User: The target is a DUF2171 domain-containing protein from Deinococcus.

Target sequence: MEQGGEHLQVKDVNGEHVGTVDHMDGERVKLTKTDSADGQHHYLSLDQVESVDDVAVYLNVERSAIA

Starting binder: SEAALIERLLRVAVQFGELFLKAKSSYRKDLFATDAIEFYAEAMRRRPKESPLKRKADRLIKEILKDPKFAKKYEDFKRNN

The predicted pose of the binder on its target:
Amino acid sequence: MEQGGEHLQVKDVNGEHVGTVDHMDGERVKLTKTDSADGQHHYLSLDQVESVDDVAVYLNVERSAIA
Amino acid sequence: SEAALIERLLRVAVQFGELFLKAKSSYRKDLFATDAIEFYAEAMRRRPKESPLKRKADRLIKEILKDPKFAKKYEDFKRNN
């Protein structure tokens, strides 16, 4: 059985790893910079989210559209 | 389309709301409640028509807002357009 940790992962439309949700109090959905390819914090637009479960947020765009 | 976007926002809000109900840790409860509120508030700004999905989102949000901390977050999100 696969169990996620406390944090949510972010997967793009192709299932590729994008990052991990770094959700600060009162902030929009935010990706941690340690997980991103360029070492920067990134923010997801709400319209980029297709679905969510207890493991990850699943996007409807490719990760290159976020970088 | 605008209708498709509203439906997706409501569906994601419902998904986060259901995760909130099941979450065991305060970290996950806070995360899922906040995200449910954000997606719900954005959907509501776009004036969704009544639907079974909207009614489910309404019910889940009402449950989340029983905690005054989350009720305050919801009011703050509404004020921010």

Reply: Everything said here about structures and binding comes from computational prediction, not measurement.

User: In the binder's helix 2, L31 rests on the target's L8, and E42 on its L46. After L31Q and E42Q, does it bind more or less avidly?

Reply: Less avidly, the predictions suggest. Q31 only grazes the target's H23, and Q42 its G26 and L46. A polar amide probably suits the hydrophobic surface poorly, though either edit could be responsible. The starting design remains the template, our best so far.

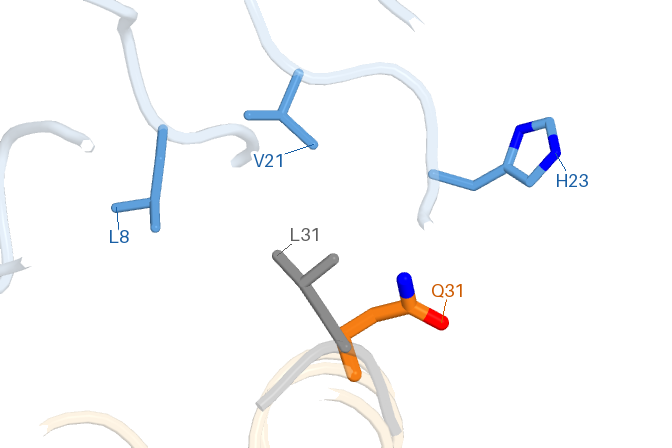
L31Q near target L8, V21 and H23, with the old side chain gray, the new one orange and target residues blue. Here and below, any dashes link polar atoms that lie close in one sampled model; the discussion ignores those that don't recur across predictions.

User: In helix 1, L5 touches the target's D47, while R8 hydrogen-bonds to the D47 and V49 backbone and salt-bridges E50. Helix 2's E38 touches the target's R28. How does binding shift with L5M, R8Y and E38A?

Reply: It is predicted to shift sharply downward, with no reliable binding arrangement. Losing arginine's charge and hydrogen bonds is a plausible cause, though not an isolated one.

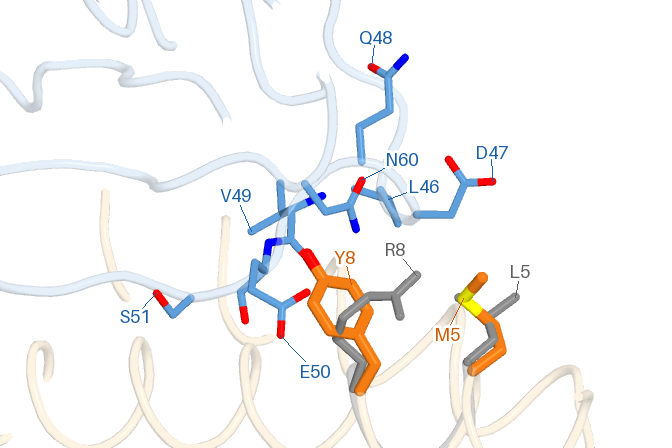
R8Y and L5M, overlaid on the earlier pose, near target D47, V49 and E50.

User: Hypothetically, would R8F and E38H, replacing those same contacts, make binding worse or better?

Reply: Much worse, as modelled. The binder docks differently, with F8 among the target's L8, V21, V29, V49, V52 and V57, and H38 on M24. The ring may seek hydrophobic company instead of anchoring the original arrangement.

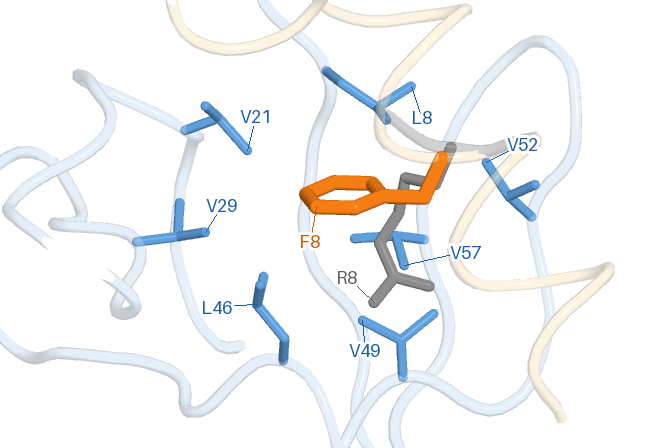
R8F near target L8, V21, V49 and V52, with the old binder overlaid on the new pose.

User: Helix 2's F39 lies against the target's L46 and V49. How would F39L change engagement?

Reply: It strengthens predicted engagement, so F39L enters the template. L39 touches the target's M24 and L46, and the binder shifts, bringing its L5 onto the target's E27. The smaller hydrophobic side chain may let the helices settle differently.

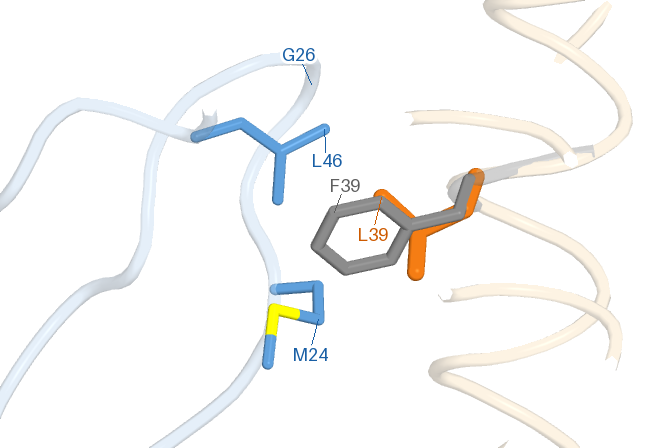
F39L near target M24, G26 and L46, with the old binder overlaid on the new pose.

User: The binder's R28, in helix 2, leans on the target's E6 and hydrogen-bonds to the E6 and D54 backbone. Should I expect R28K to leave binding intact?

Reply: Expect a large change for the worse. K28 keeps only the D54 bond, and the binder's S25 and Y27 lose their bonds to the target's E6 and H7. Lysine preserves the charge, but apparently cannot bridge two segments as arginine's branched tip does.

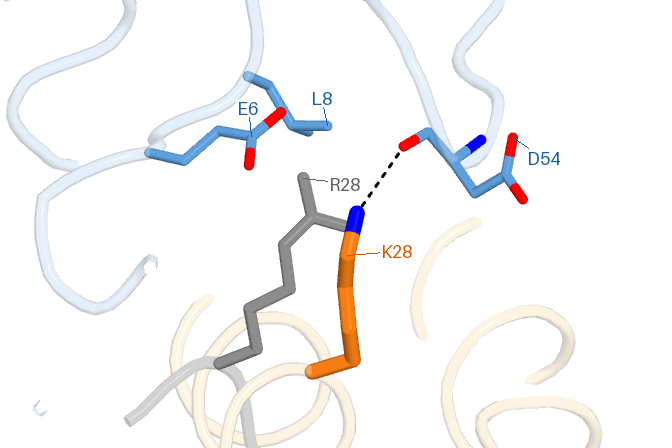
R28K near target E6, L8 and D54.

User: Helix 2's D35 contacts the target's H23 and M24, hydrogen-bonding to the M24 backbone. After D35N, is binding more or less avid?

Reply: Far less avid, by prediction, and no dependable complex emerges. The old contacts don't explain why so modest an edit costs so much.

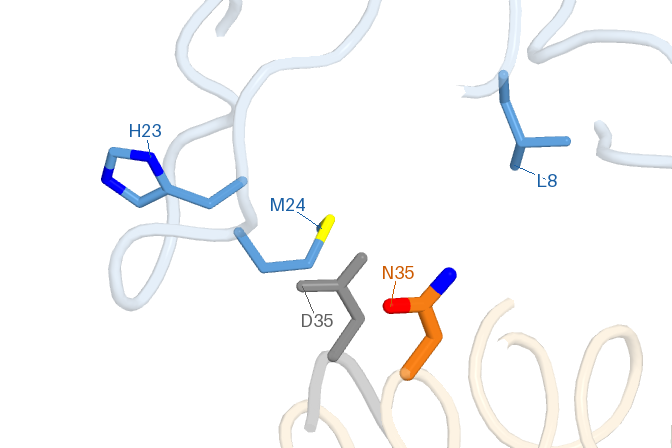
D35N near target L8, H23 and M24.

User: Helix 1's L19 sits against the target's D53 and D54. Can you tell me how binding shifts with L19Q?

Reply: Computed binding falls steeply. Q19 touches the target's V52 and D53 and bonds to the D54 backbone, but the binder's R8 and R11 lose backbone bonds to V49 and E50. The polar replacement may pull helix 1 out of alignment.

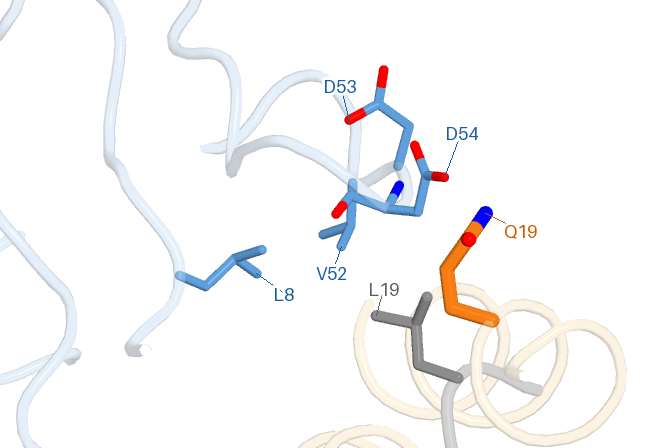
L19Q near target V52, D53 and D54.

User: L10 in helix 1 and D30 in helix 2 make no lasting target contact, while D35 holds the target's H23 and M24. Would L10F, D30S and D35A make binding worse or better?

Reply: Better, in the prediction, and all three join the template. F10 and S30 still make no lasting contact, and A35 touches the target's L46. The binder shifts, its R11 salt-bridging the target's E50 and its V12 meeting V49. A small nonpolar residue may fit at 35 where asparagine does not, but the credit cannot be separated.

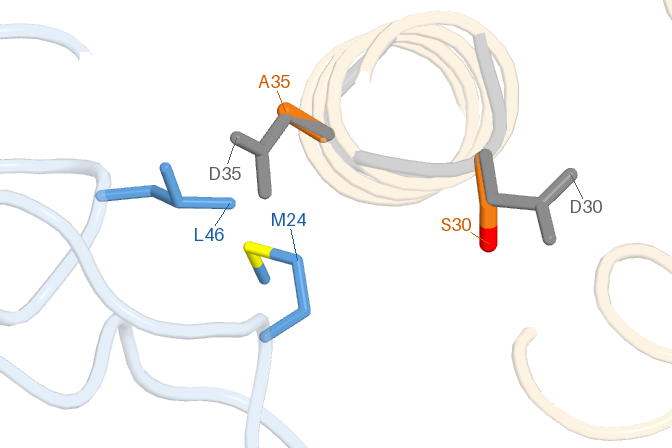
D35A and D30S with target M24 and L46, the old binder overlaid on the new pose.

User: Now L19 covers the target's V52 to D54, R28 bonds to its G5, E6 and D54 backbone, and E38 touches its L46. How would L19H, R28A and E38K change engagement?

Reply: They greatly weaken modelled engagement. H19 bonds to the target's D53 backbone and K38 salt-bridges E27, but A28 merely touches E6. Losing arginine's backbone bonds probably contributes, as with R28K.

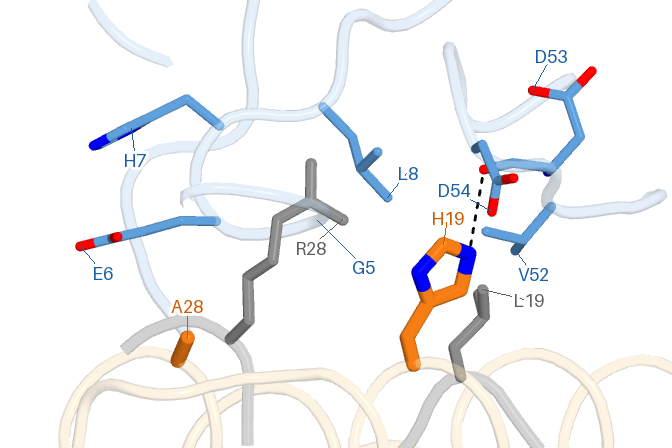
L19H and R28A near target G5, E6, V52, D53 and D54.

User: Helix 1's R11 grips the target's E50 by a salt bridge and a backbone hydrogen bond. Should I expect R11F to change binding?

Reply: Yes, expect it to be much worse. F11 hardly reaches the target's E50, and the binder moves. A phenyl ring can supply neither interaction, which likely explains the loss.

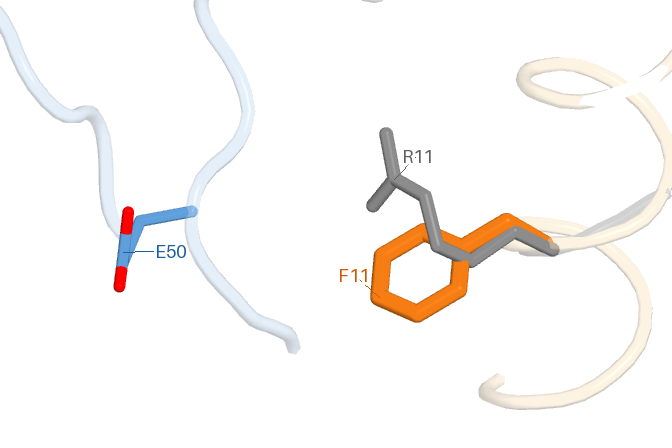
R11F near target E50, with the old binder overlaid on the new pose.

User: Helix 1's F16 touches the target's V52, and helix 2's F32 its L8. Y27, also in helix 2, rests on the target's E6 and H7, hydrogen-bonding to H7 and the V21 and D22 backbone. After F16L, Y27F and F32I, is binding more or less avid?

Reply: Much less avid, as predicted, with no credible docking. Removing tyrosine's hydroxyl and shrinking two hydrophobic side chains could each contribute.

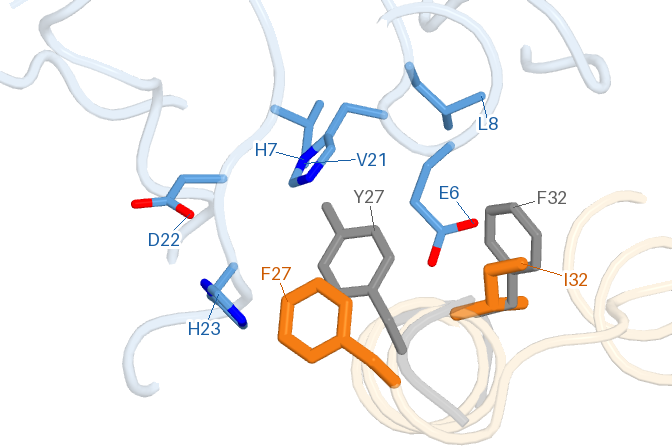
Y27F and F32I, overlaid on the earlier pose, near target H7, L8, V21 and D22.

User: The binder's loop residue S25 hydrogen-bonds to the target's E6, L31 covers its V21, H23 and M24, and the terminal N81 brushes its E27. How does binding shift with S25Y, L31N and N81V?

Reply: Far downward, according to the modelling. Y25 and V81 find no stable partner, and N31 trades its packing for a bond to the target's M24 backbone. As with L31Q, lost hydrophobic cover is one suspect.

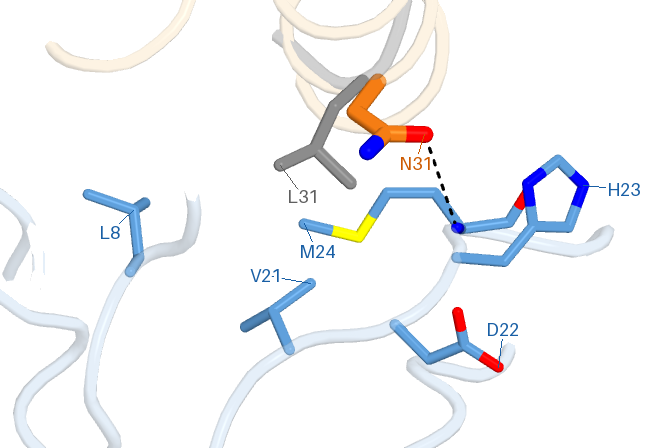
L31N near target V21, H23 and M24.

User: In helix 1, R8 bonds to the target's D47 and V49 backbone, while Q15 touches S51 and bonds to the V52 backbone. Would R8N and Q15I be worse or better?

Reply: Predicted binding is far worse, and no convincing arrangement appears. Asparagine is probably too short, and isoleucine's side chain cannot hydrogen-bond, so both holds on this stretch of backbone may go.

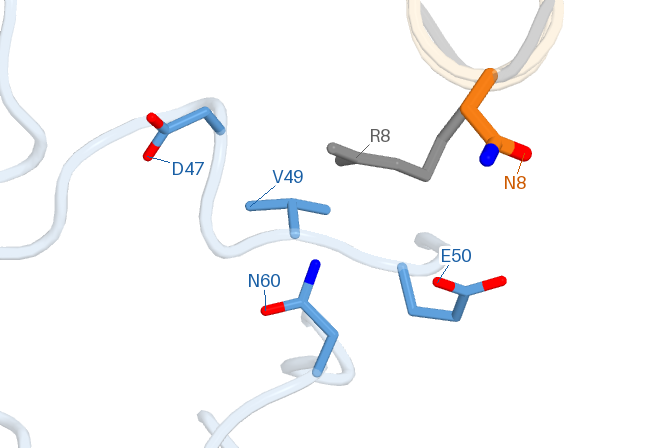
R8N, overlaid on the earlier pose, near target D47, V49 and E50.

User: How would R11K, at the arginine that grips the target's E50, change engagement?

Reply: It markedly weakens computed engagement. K11 keeps no consistent target contact, and the binder shifts. Together with R11F, this suggests the site needs arginine's reach and hydrogen-bonding geometry as well as positive charge.

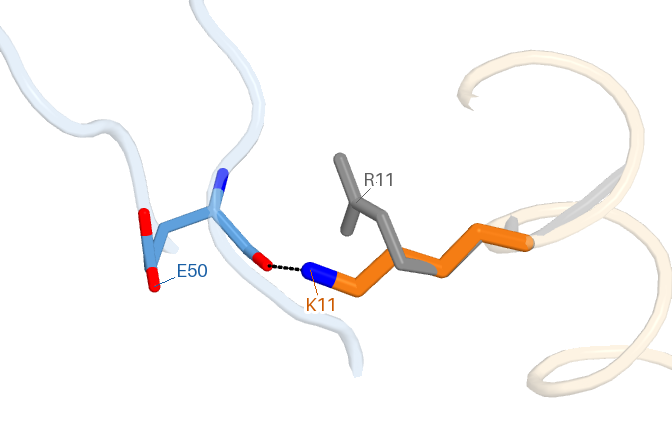
R11K near target E50, with the old binder overlaid on the new pose.

User: L31 covers the target's V21, H23 and M24, and E38 touches its L46. Should I expect L31A and E38R to leave binding intact?

Reply: No, the predicted change is strongly for the worse. R38 touches the target's G26 and L46 and bonds to the G26 backbone, but A31 only skims M24. Position 31 may need bulk as well as hydrophobicity, though E38R could share the blame.

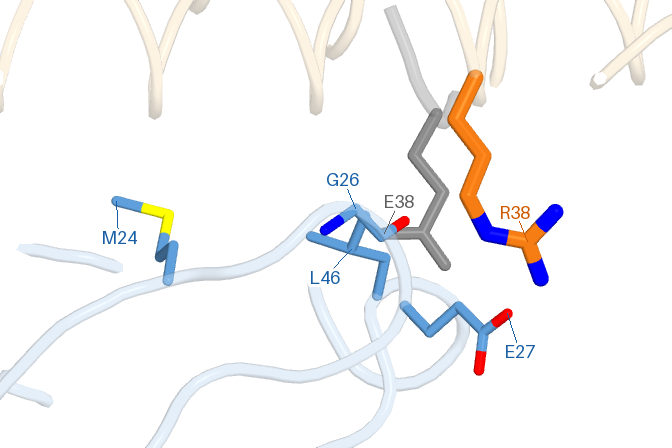
E38R near target M24, G26, E27 and L46.

User: Y27 rests on the target's E6 and H7 and bonds to H7, V21 and D22. After Y27V alone, is binding more or less avid?

Reply: Far less avid, the models indicate. V27 touches only the target's E6, and the binder shifts, its R11 releasing E50. Valine lacks the ring and hydroxyl that seem to tie the target's N-terminal loop to the region around D22.

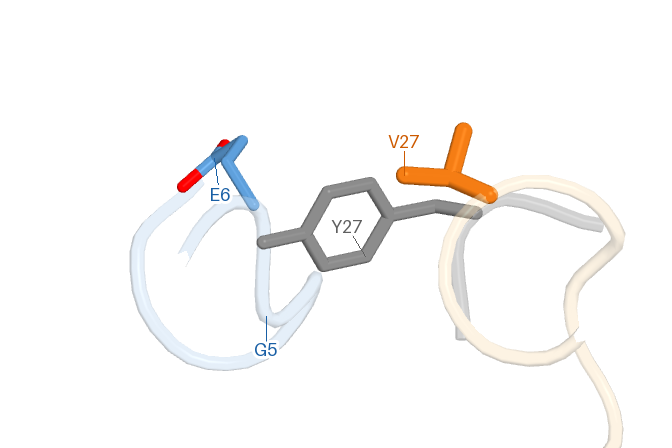
Y27V near target G5 and E6, with the old binder overlaid on the new pose.

User: With L31 on the target's V21, H23 and M24, and L39 on its L46, how does binding shift with L31F and L39F?

Reply: It shifts upward in the prediction, and both edits enter the template, undoing F39L. F31 keeps the same partners, F39 spans the target's L46 and V49, and the binder's L9 gains L46. The larger rings may fill the interface better. Since leucine was favored at 39 earlier, the best choice there seems to depend on context.

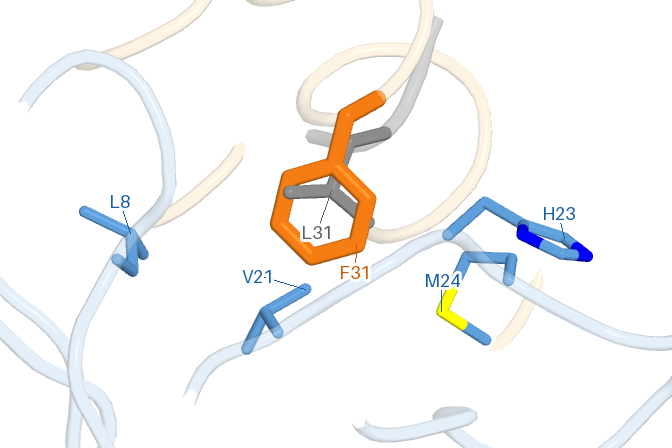
L31F near target L8, V21, H23 and M24.

User: F16 touches the target's V52, while Y27 rests on its E6 and H7 and bonds to H7 and D22. Would F16Y and Y27I make binding worse or better?

Reply: Much worse, as computed. Y16 still touches the target's V52, but I27 meets Q3 and G4 instead, without hydrogen bonds. Given Y27V, losing the tyrosine is the likelier cause.

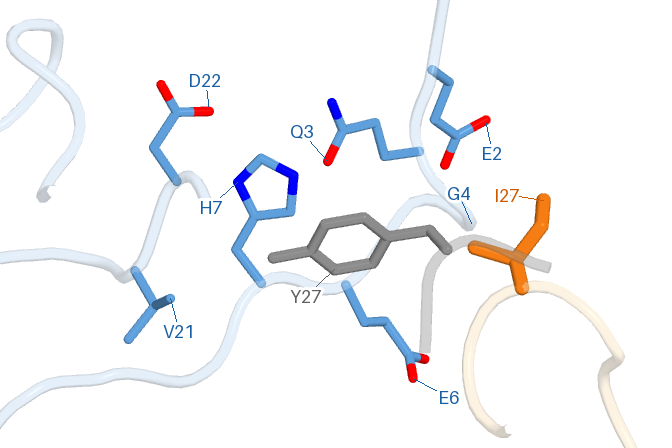
Y27I near target Q3, G4, E6, H7 and D22.

User: Which design is best overall, and what does this target want?

Reply: The best carries L10F, D30S, L31F and D35A. It is predicted to bind far better than the start, with a confidently modelled interface.

Final binder: SEAALIERLFRVAVQFGELFLKAKSSYRKSFFATAAIEFYAEAMRRRPKESPLKRKADRLIKEILKDPKFAKKYEDFKRNN

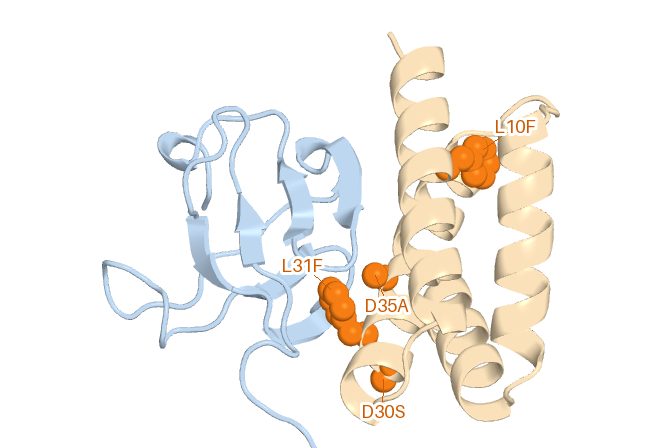
The final complex, with the target pale blue, the binder pale orange and side chains differing from the start as orange spheres.

The predictions favor side chains that hydrogen-bond to the target's exposed backbone. In helix 1, binder R8 holds the target's D47 and V49, R11 holds E50 and pairs with its charge, and Q15 holds V52. In helix 2, Y27 links the target's H7 and D22, and R28 bridges G5, E6 and D54, with the neighboring loop's S25 also bonding to E6.

They also favor hydrophobic cover: binder L9, V12, F16, L19 and F39 over the target's L46, V49 and V52, F32 on its L8, and a bulky F31 with a small A35 around its M24.

Single edits argue against lysine at binder positions 11 and 28, phenylalanine at 11, glutamine at 19, valine at 27 and asparagine at 35. Combined edits suggest, less firmly, avoiding replacements for R8 and small or polar residues at 31.